The starting design is a nanobody against a YhcH/YjgK/YiaL family protein from Bacillaceae, with residues numbered sequentially along each chain rather than by an antibody scheme.

Target: MIVNHISQYNSYKGINEKFDKAFEYIQNTNVDHLEPGSYELEGEELFLNVVEYETKNAEERVWESHKKYIDIQIILEGKEFIGYELFDRMTIKEDYNEENDIYFLEGNLQSRVLLQKGDFIICYPQDAHMAGMMVNGQEKVRKAVFKVKL

Starting nanobody: QVQLQESGGGLVQAGGSLRLSCTVSGRLLGNNNMGWFRQAAGKGREFVAAMYWKSGKAYHTDSVKGRFTISKDSAKNTMYLQMNSLKPEDTAVYYCAHIVGGSLPTGIFEVLNWGQGTQVTVSS

Predicted structure:
């Protein structure tokens, strides 16, 4: 799991070529005008989902992880808390769903980070996460989610 | 881009029925869920029903359970909302939505794309 601001990405260059492509794309794009939708960078190997939703209380959120894809989540508008825990410390709530590339998990919320505009998190399959938690009440979040195929 | 086109809205008497349609076109990438949301005048959009696109497994909000049924015709790439026993409180603009997979049944929906909306008006 990697958490930082997009302005600090140079410290992580070379870890994965698809990460470098994703961050180059976002740094060369006017994020204020990046509308919700799906965008191909390298077919199914690397694509971008721009999503919108309203934040909720932690009790209304679920823990999840992915098996086939790495998530790069970048806040474009609004703010949220995201919870983190190692997958092996979680209890499986629903077994792997192949159609959606997802586990649903249960566990304690012990660690969380605030993500604001330009903050990113990279979640590998071992990184269980609970996104979309409200900070100071319910608010709209617009988020870039790059999917990097393993 | 996925494109969504709704149809089937209109005016109906309380206790009546309507069937909404949403035609889905374009390339689907990664996880795919489809759903219906509605927005009454002066209110935010609220979840009505959604489904995993491939399997057809469906979820409905409590206020419409037993009255509304989400379904699909895979051959036509069309999602439906069958609305029975309509009440004046069901009056709203209904939106078809393309949702990131794995949002069901959490009640939090990461929407990739919206349709244009179709008006449903239920008179007393």
């Amino acid at each position: 799991m990697i958490v930082n601001h997009i302005s600090q990405y140079n410290s992580y260059k070379g870890i994965n070529e698809k990460f470098d492509k994703a961050f180059e794309y976002i740094q060369n794009t006017n994020v204020d005008h990046l509308e919700p939708g799906s965008y191909e960078l390298e077919g199914e190997e690397l694509f971008l989902n721009v999503v919108e939703y309203e934040t909720k209380n932690a009790e209304e959120r679920v823990w999840e992880s992915h098996k086939k894809y790495i998530d790069i989540q970048i806040i474009l508008e609004g703010k949220e808390f995201i919870g983190y825990e190692l997958f092996d410390r979680m209890t499986i709530k629903e077994d792997y769903n192949e159609e959606n590339d997802i586990y649903f998990l249960e566990g304690n919320l012990q660690s969380r980070v605030l993500l604001q505009k330009g903050d990113f998190i990279i979640c590998y399959p071992q990184d269980a996460h609970m996104a979309g938690m409200m900070v100071n009440g319910q608010e709209k979040v617009r988020k870039a989610v790059f999917k990097v195929k393993l | 881009q996925v494109q969504l086109q709704e149809s089937g809205g209109g005016l109906v008497q309380a206790g009546g029925s309507l069937r909404l349609s949403c035609t889905v076109s374009g390339r689907l990438l990664g996880n795919n869920n489809m759903g219906w949301f509605r927005q009454a005048a002066g209110k935010g959009r609220e979840f009505v029903a959604a489904m995993y696109w491939k399997s057809g497994k469906a979820y409905h909000t409590d206020s419409v359970k037993g009255r509304f049924t989400i379904s699909k015709d895979s051959a036509k790439n069309t999602m439906y909302l069958q609305m029975n026993s309509l009440k004046p409180e069901d009056t709203a603009v209904y939106y078809c939505a393309h949702i990131v997979g794995g949002s069901l049944p959490t009640g939090i929906f990461e929407v990739l794309n919206w349709g244009q909306g179709t008006q449903v008006t239920v008179s007393s």

In CDR1, R27 forms a salt bridge with target E40, and L29 rests against target E40 and F47. The binder's N31, Y52, K54 and S55 gather around the target loop carrying E99 and N100. CDR3 lies across target G37, N49, Y53, R61 and V62, while the binder's Q1 hydrogen-bonds to the backbone of target S38. All structures and effects described here are a model's predictions, unverified by experiment.

## Variant 1

R27D with I108P is predicted to be deleterious, so the starting sequence remains the working design. Proline keeps the contact that I108 makes with target R61, but D27 loses the salt bridge to target E40. Placing an acid where arginine paired with a glutamate is the likelier problem, though neither substitution is tested alone.

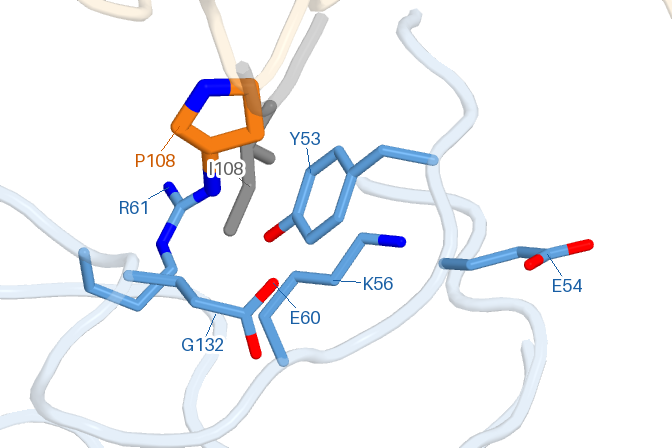
I108P near target Y53, E60 and R61, with the old side chain in gray, the new one in orange and target residues in blue. In every panel, a dashed line is a polar contact in that particular model; the text counts only contacts that most of the models share.

## Variant 2

The combination of L29G, G101T, L104I and F109K underperforms in silico and is dropped. The model cannot place this variant reliably. Of the replaced residues, only L29 has substantial contacts, with target E40 and F47, so removing its side chain is a plausible cause.

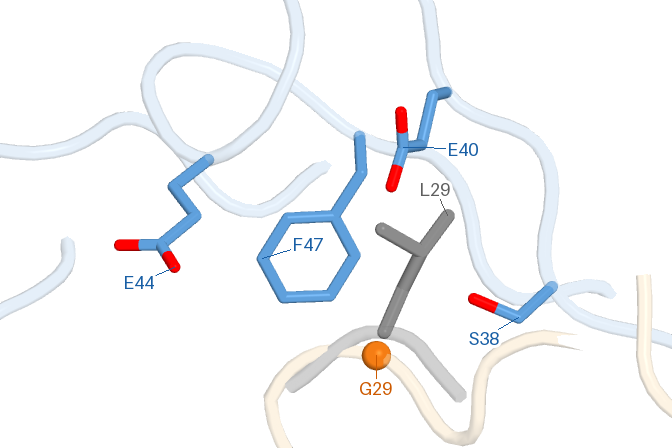
L29G beside target S38, E40, E44 and F47.

## Variant 3

L28I, in CDR1, is predicted to be beneficial and enters the working design. Leucine has no stable contact here and isoleucine only grazes target E44, but the pose shifts. The binder's V2, G30 and N32 gain hydrogen bonds to target S38, E44 and N49, respectively, while K54 and S55 lose backbone bonds to target E99. The β-branched side chain may act indirectly by reshaping CDR1.

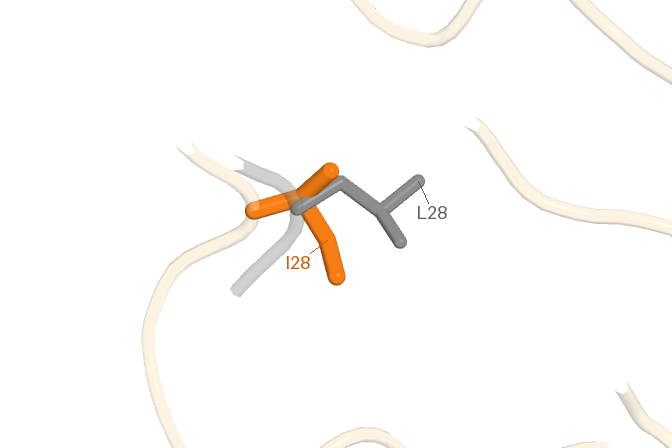
L28I, with no target residue close enough to be drawn.

## Variant 4

With N32Q and K54R, the nanobody is more likely to bind, by the model, and both are kept. In CDR1, Q32 retains asparagine's hydrogen bond to target N49 and also reaches target S38, as a longer amide can. In CDR2, R54 preserves the salt bridge that K54 makes with target E44 in the shifted pose. Either substitution could contribute.

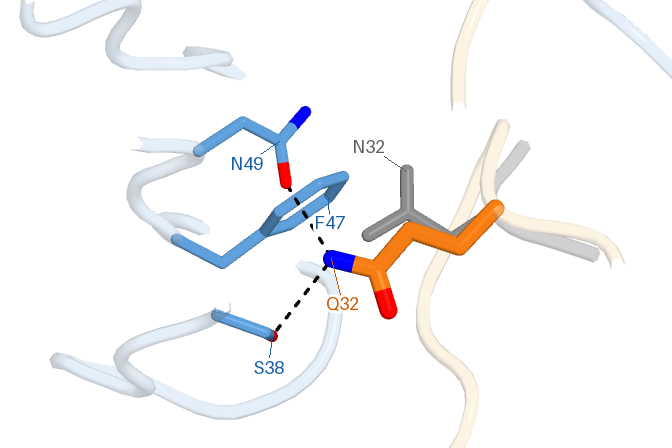
N32Q with target S38, F47 and N49.

## Variant 5

S103N and I108L, both in CDR3, are predicted to be neutral together and are not adopted. N103 stays against target F104 and adds a hydrogen bond to target E94, while L108 only brushes target V62, as isoleucine does. The binder's N31 loses its bond to target N49, perhaps offsetting the gain.

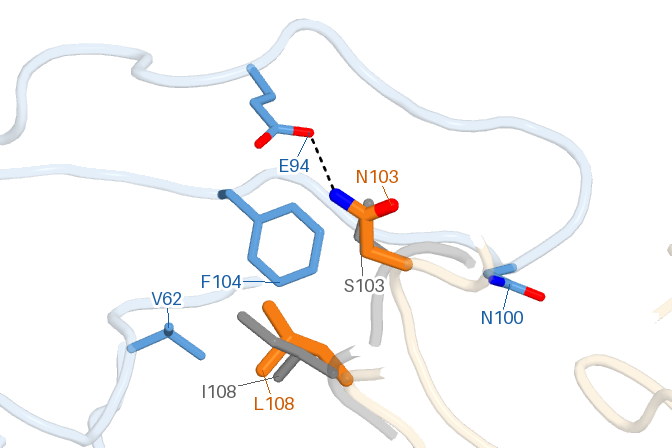
S103N and I108L near target V62, E94, N100 and F104.

## Variant 6

R27I plus Y52R is predicted to be severely damaging and is discarded. No reliable pose emerges. Isoleucine cannot reproduce R27's salt bridge with target E40, and arginine replaces a tyrosine that hydrogen-bonds to target N97 and lies against E99 and N100. Disturbing both sites at once may explain the size of the drop.

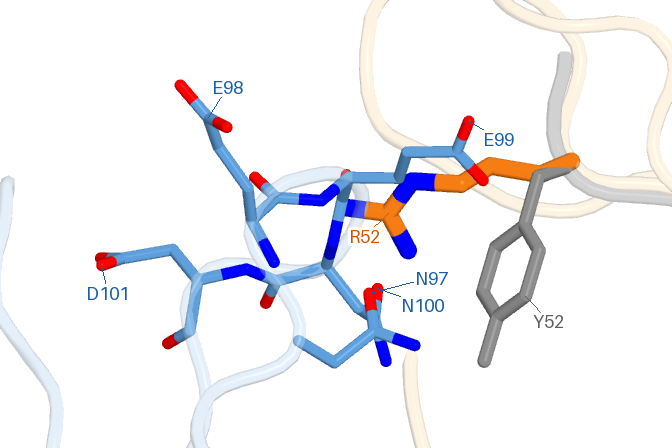
Y52R, laid onto the earlier design's pose, near target N97, E99 and N100.

## Variant 7

N31Q with G101N is predicted to be tolerated without benefit, leaving the working design unchanged. Q31 gives up the hydrogen bond to target N49 but contacts target Y69, N100 and D101 and pairs with the backbone of E99. The binder's N101 loses glycine's backbone bond to target N100. The gains and losses appear to balance.

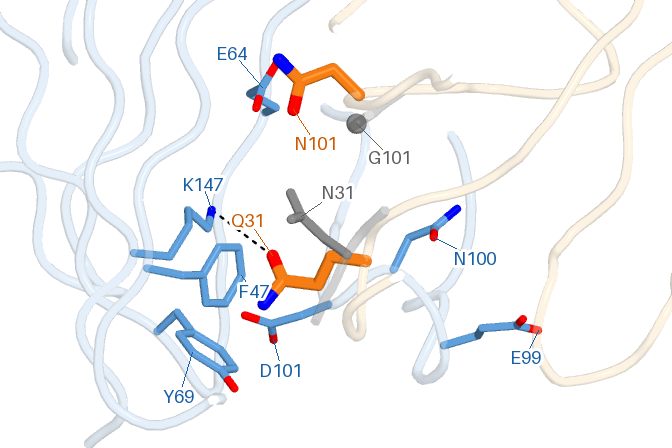
N31Q and G101N among target F47, Y69, E99, N100 and D101.

## Variant 8

L29Y with K57R is expected to reduce affinity sharply, and neither is kept. Y29 adds a hydrogen bond to target E40 and spreads onto G43 and E44, while the previously unengaged position 57 gains a salt bridge to target E99. However, the binder's R27 switches from target E40 to E44, and Q1 loses its bond to target S38. The larger ring may be displacing useful interactions, so added contacts need not mean a better fit.

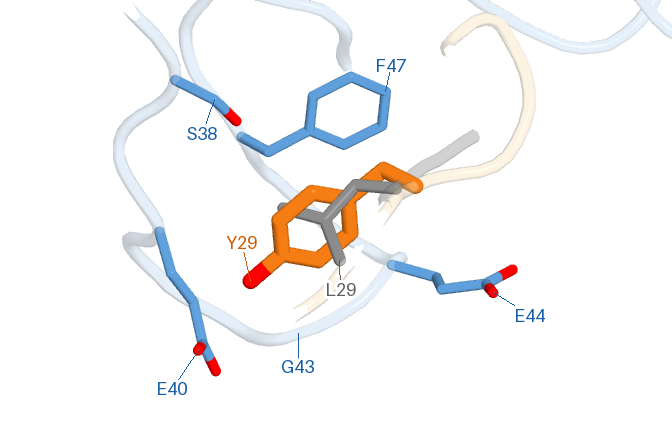
L29Y against target E40, G43, E44 and F47.

## Variant 9

The set L29Y, Y52N, G101E and L112F underperforms badly in silico and is set aside. This time Y29 leaves target F47, N52 no longer reaches target N97, and E101 forfeits the backbone bond to target N100. F112 covers more surface, including target P36 and V51, but loses leucine's backbone pairing with G37. No single cause is isolated, although both variants carrying L29Y fare very poorly.

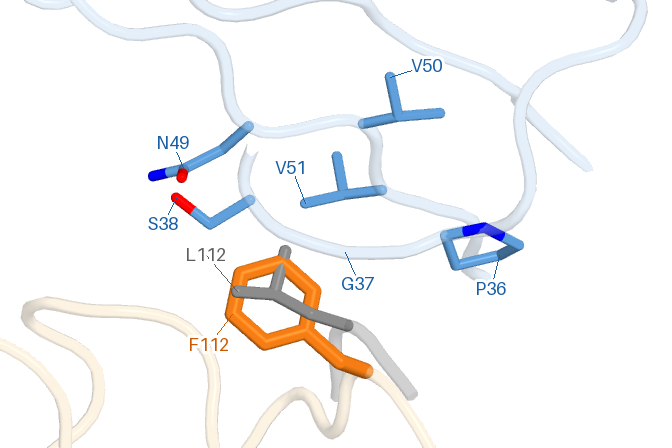
L112F over target P36, G37, N49 and V51.

## Variant 10

Together, G30S, P105E, I108L and E110D are expected to enhance affinity, and all join the working design. In CDR1, S30 keeps the backbone bond to target E44 and adds a small side chain against target F47 and Y69. In CDR3, L108 settles onto target V62, the shorter D110 keeps target V51 but releases Y53, and E105 has no stable partner. Closer packing may be responsible, though I108L brought no net gain when paired with S103N.

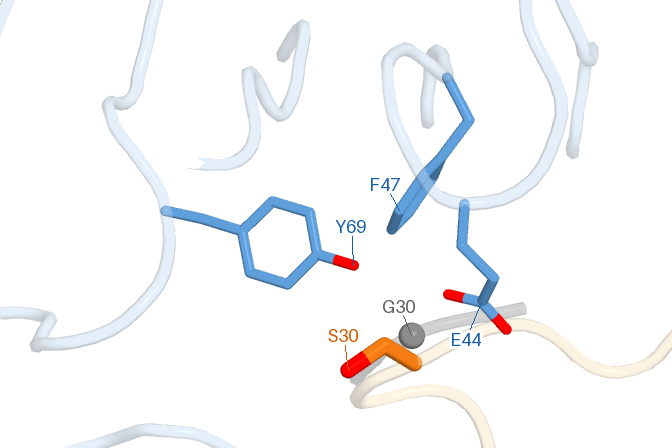
G30S beside target E44, F47 and Y69.

## Variant 11

N31G with G107P outperforms the working design in silico and replaces it. G31 trades asparagine's packing on target N100 for a backbone-to-backbone hydrogen bond with target E99. Q31 made that bond in a neutral variant, so it may not be the whole explanation. P107 has no lasting target contact but could stiffen CDR3, where S103 now bonds to target E94 and E105 sits near that same acid.

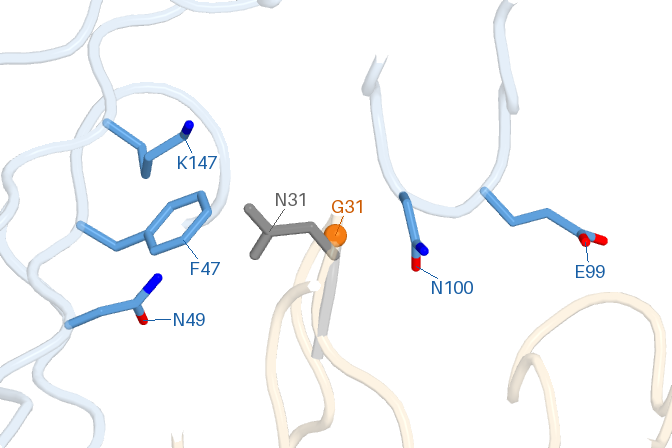
N31G near target F47, N49, E99 and N100.

## Variant 12

G31N, E105K, T106D and D110E make the nanobody less likely to bind, by the model, and are not retained. N31 loses the backbone pairing with target E99, while E110 regains target Y53. K105 removes the like-charge pairing with target E94, but D106 gives up threonine's hydrogen bond to E94 and its packing on target V62 and F104. A charged side chain probably suits that partly hydrophobic patch poorly.

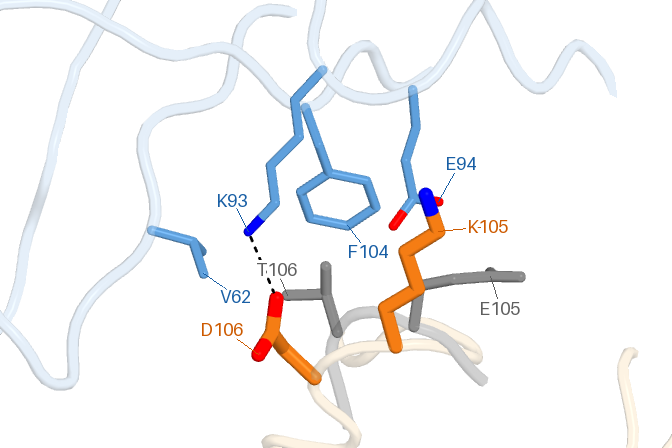
T106D and E105K near target V62, K93, E94 and F104.

## Variant 13

Y52D with E105K is predicted to be neutral, so the working design stands. D52 exchanges the hydrogen bond to target N97 for one to N100 and brings negative charge close to target E99. K105 lies against target E94, relieving a similar mismatch. The effects may cancel, or both may be small.

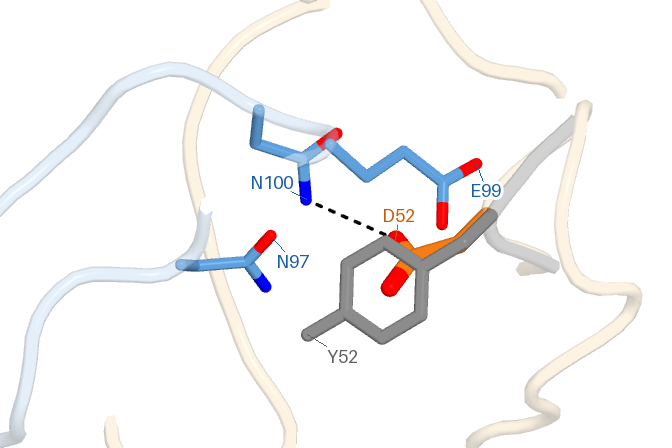
Y52D facing target N97, E99 and N100.

## Variant 14

S30G and T106L are jointly predicted to be deleterious and are left out. G30 keeps the backbone bond to target E44 but loses Y69. L106 holds on to target F104, yet loses V62 and has no hydroxyl to offer E94. This suggests a role for small hydroxyl-bearing side chains at one or both positions.

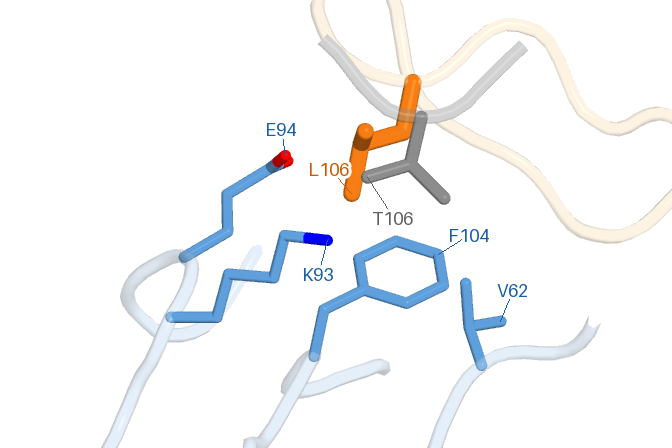
T106L among target V62, K93, E94 and F104.

## Variant 15

The pair N33K and G102Y underperforms in silico and is not carried forward. Both positions keep their hydrogen bonds to target N100, and Y102 adds a bond to target R61 and packing on V62, E64 and F104. Meanwhile, the binder's L29 and S30 lose contacts with target E44, and R27 loses its packing on target E40. The added bulk may pull CDR1 out of place.

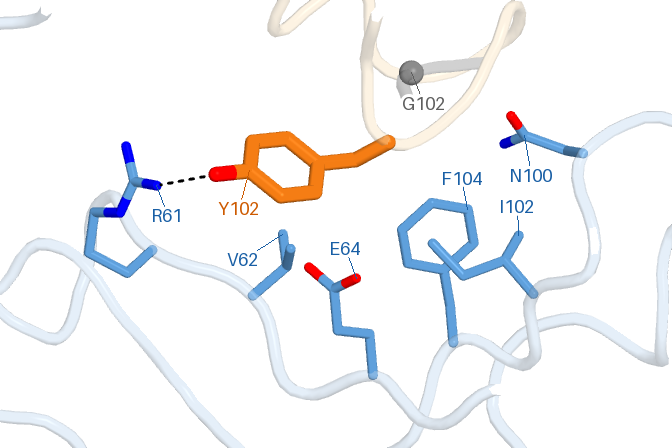
G102Y near target R61, V62, E64, N100 and F104.

## Variant 16

Y52Q with E105H is predicted to be tolerated, with no clear advantage, and the working design is kept. Q52 hydrogen-bonds to target N97, E99 and N100, so a flexible amide can apparently stand in for tyrosine. H105 only skims target E94. Once again, removing the acid at binder position 105 brings no net gain.

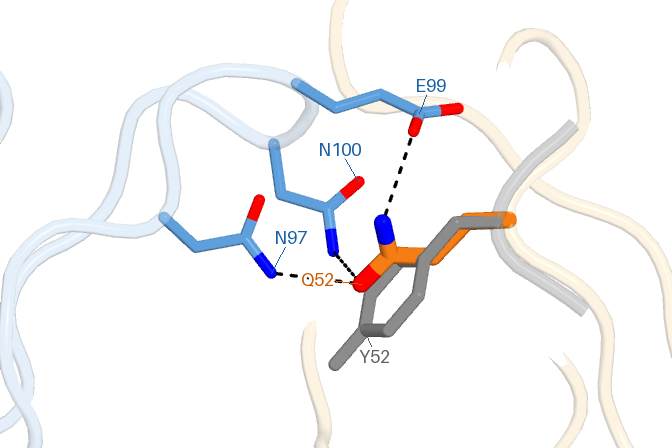
Y52Q with target N97, E99 and N100.

## Variant 17

L112G, in CDR3, is expected to reduce affinity and is not adopted. The backbone pairing with target G37 survives, but leucine's packing on G37 and N49 disappears, and the binder's Q1 and S103 lose bonds to target S38 and E94. Binder V100 picks up contacts with target N49, apparently without compensating. Because this substitution stands alone, it directly supports a role for the leucine side chain.

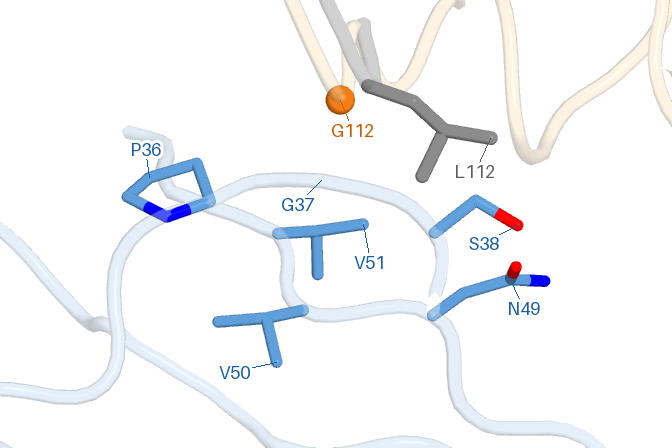
L112G over target G37, S38, N49 and V51.

## What the predictions favor

The best design is variant 11, carrying L28I, G30S, N31G, N32Q, K54R, P105E, G107P, I108L and E110D. It far outperforms the start in silico, and its interface is modelled with confidence.

Final nanobody: QVQLQESGGGLVQAGGSLRLSCTVSGRILSGQNMGWFRQAAGKGREFVAAMYWRSGKAYHTDSVKGRFTISKDSAKNTMYLQMNSLKPEDTAVYYCAHIVGGSLETPLFDVLNWGQGTQVTVSS

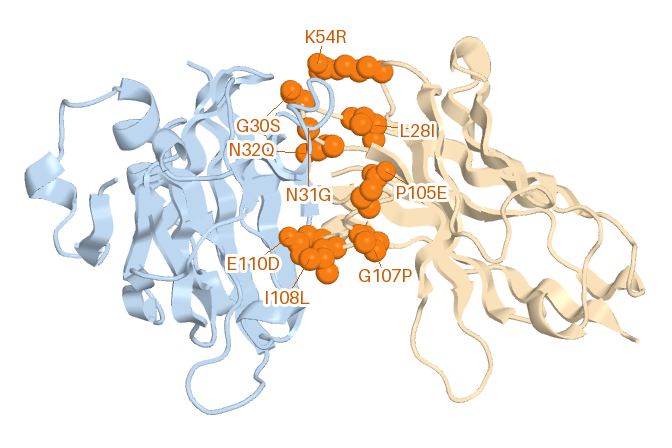
The final complex, with the target in pale blue, the binder in pale orange and side chains that differ from the start as orange spheres.

Against target E40, E44 and F47, the predictions favor basic side chains at binder positions 27 and 54 and leucine at 29, supported by isoleucine at 28. Small residues at 30 and 31 suit backbone bonding to target E44 and E99, and glutamine at 32 spans target S38 and N49. The target's N97, E99 and N100 loop accepts tyrosine or glutamine at binder position 52, and even aspartate when paired with E105K.

In CDR3, the predictions favor threonine at 106, which combines packing on target V62 and F104 with a hydrogen bond to E94, and leucine at 112 over target G37 and N49. Position 105 appears permissive.

The clearest thing to avoid is stripping the side chain from binder position 112. The combined substitutions also argue, less directly, against replacing R27 or T106, putting glycine at 29, or adding aromatic bulk at 29 or 102, even where that bulk creates new contacts.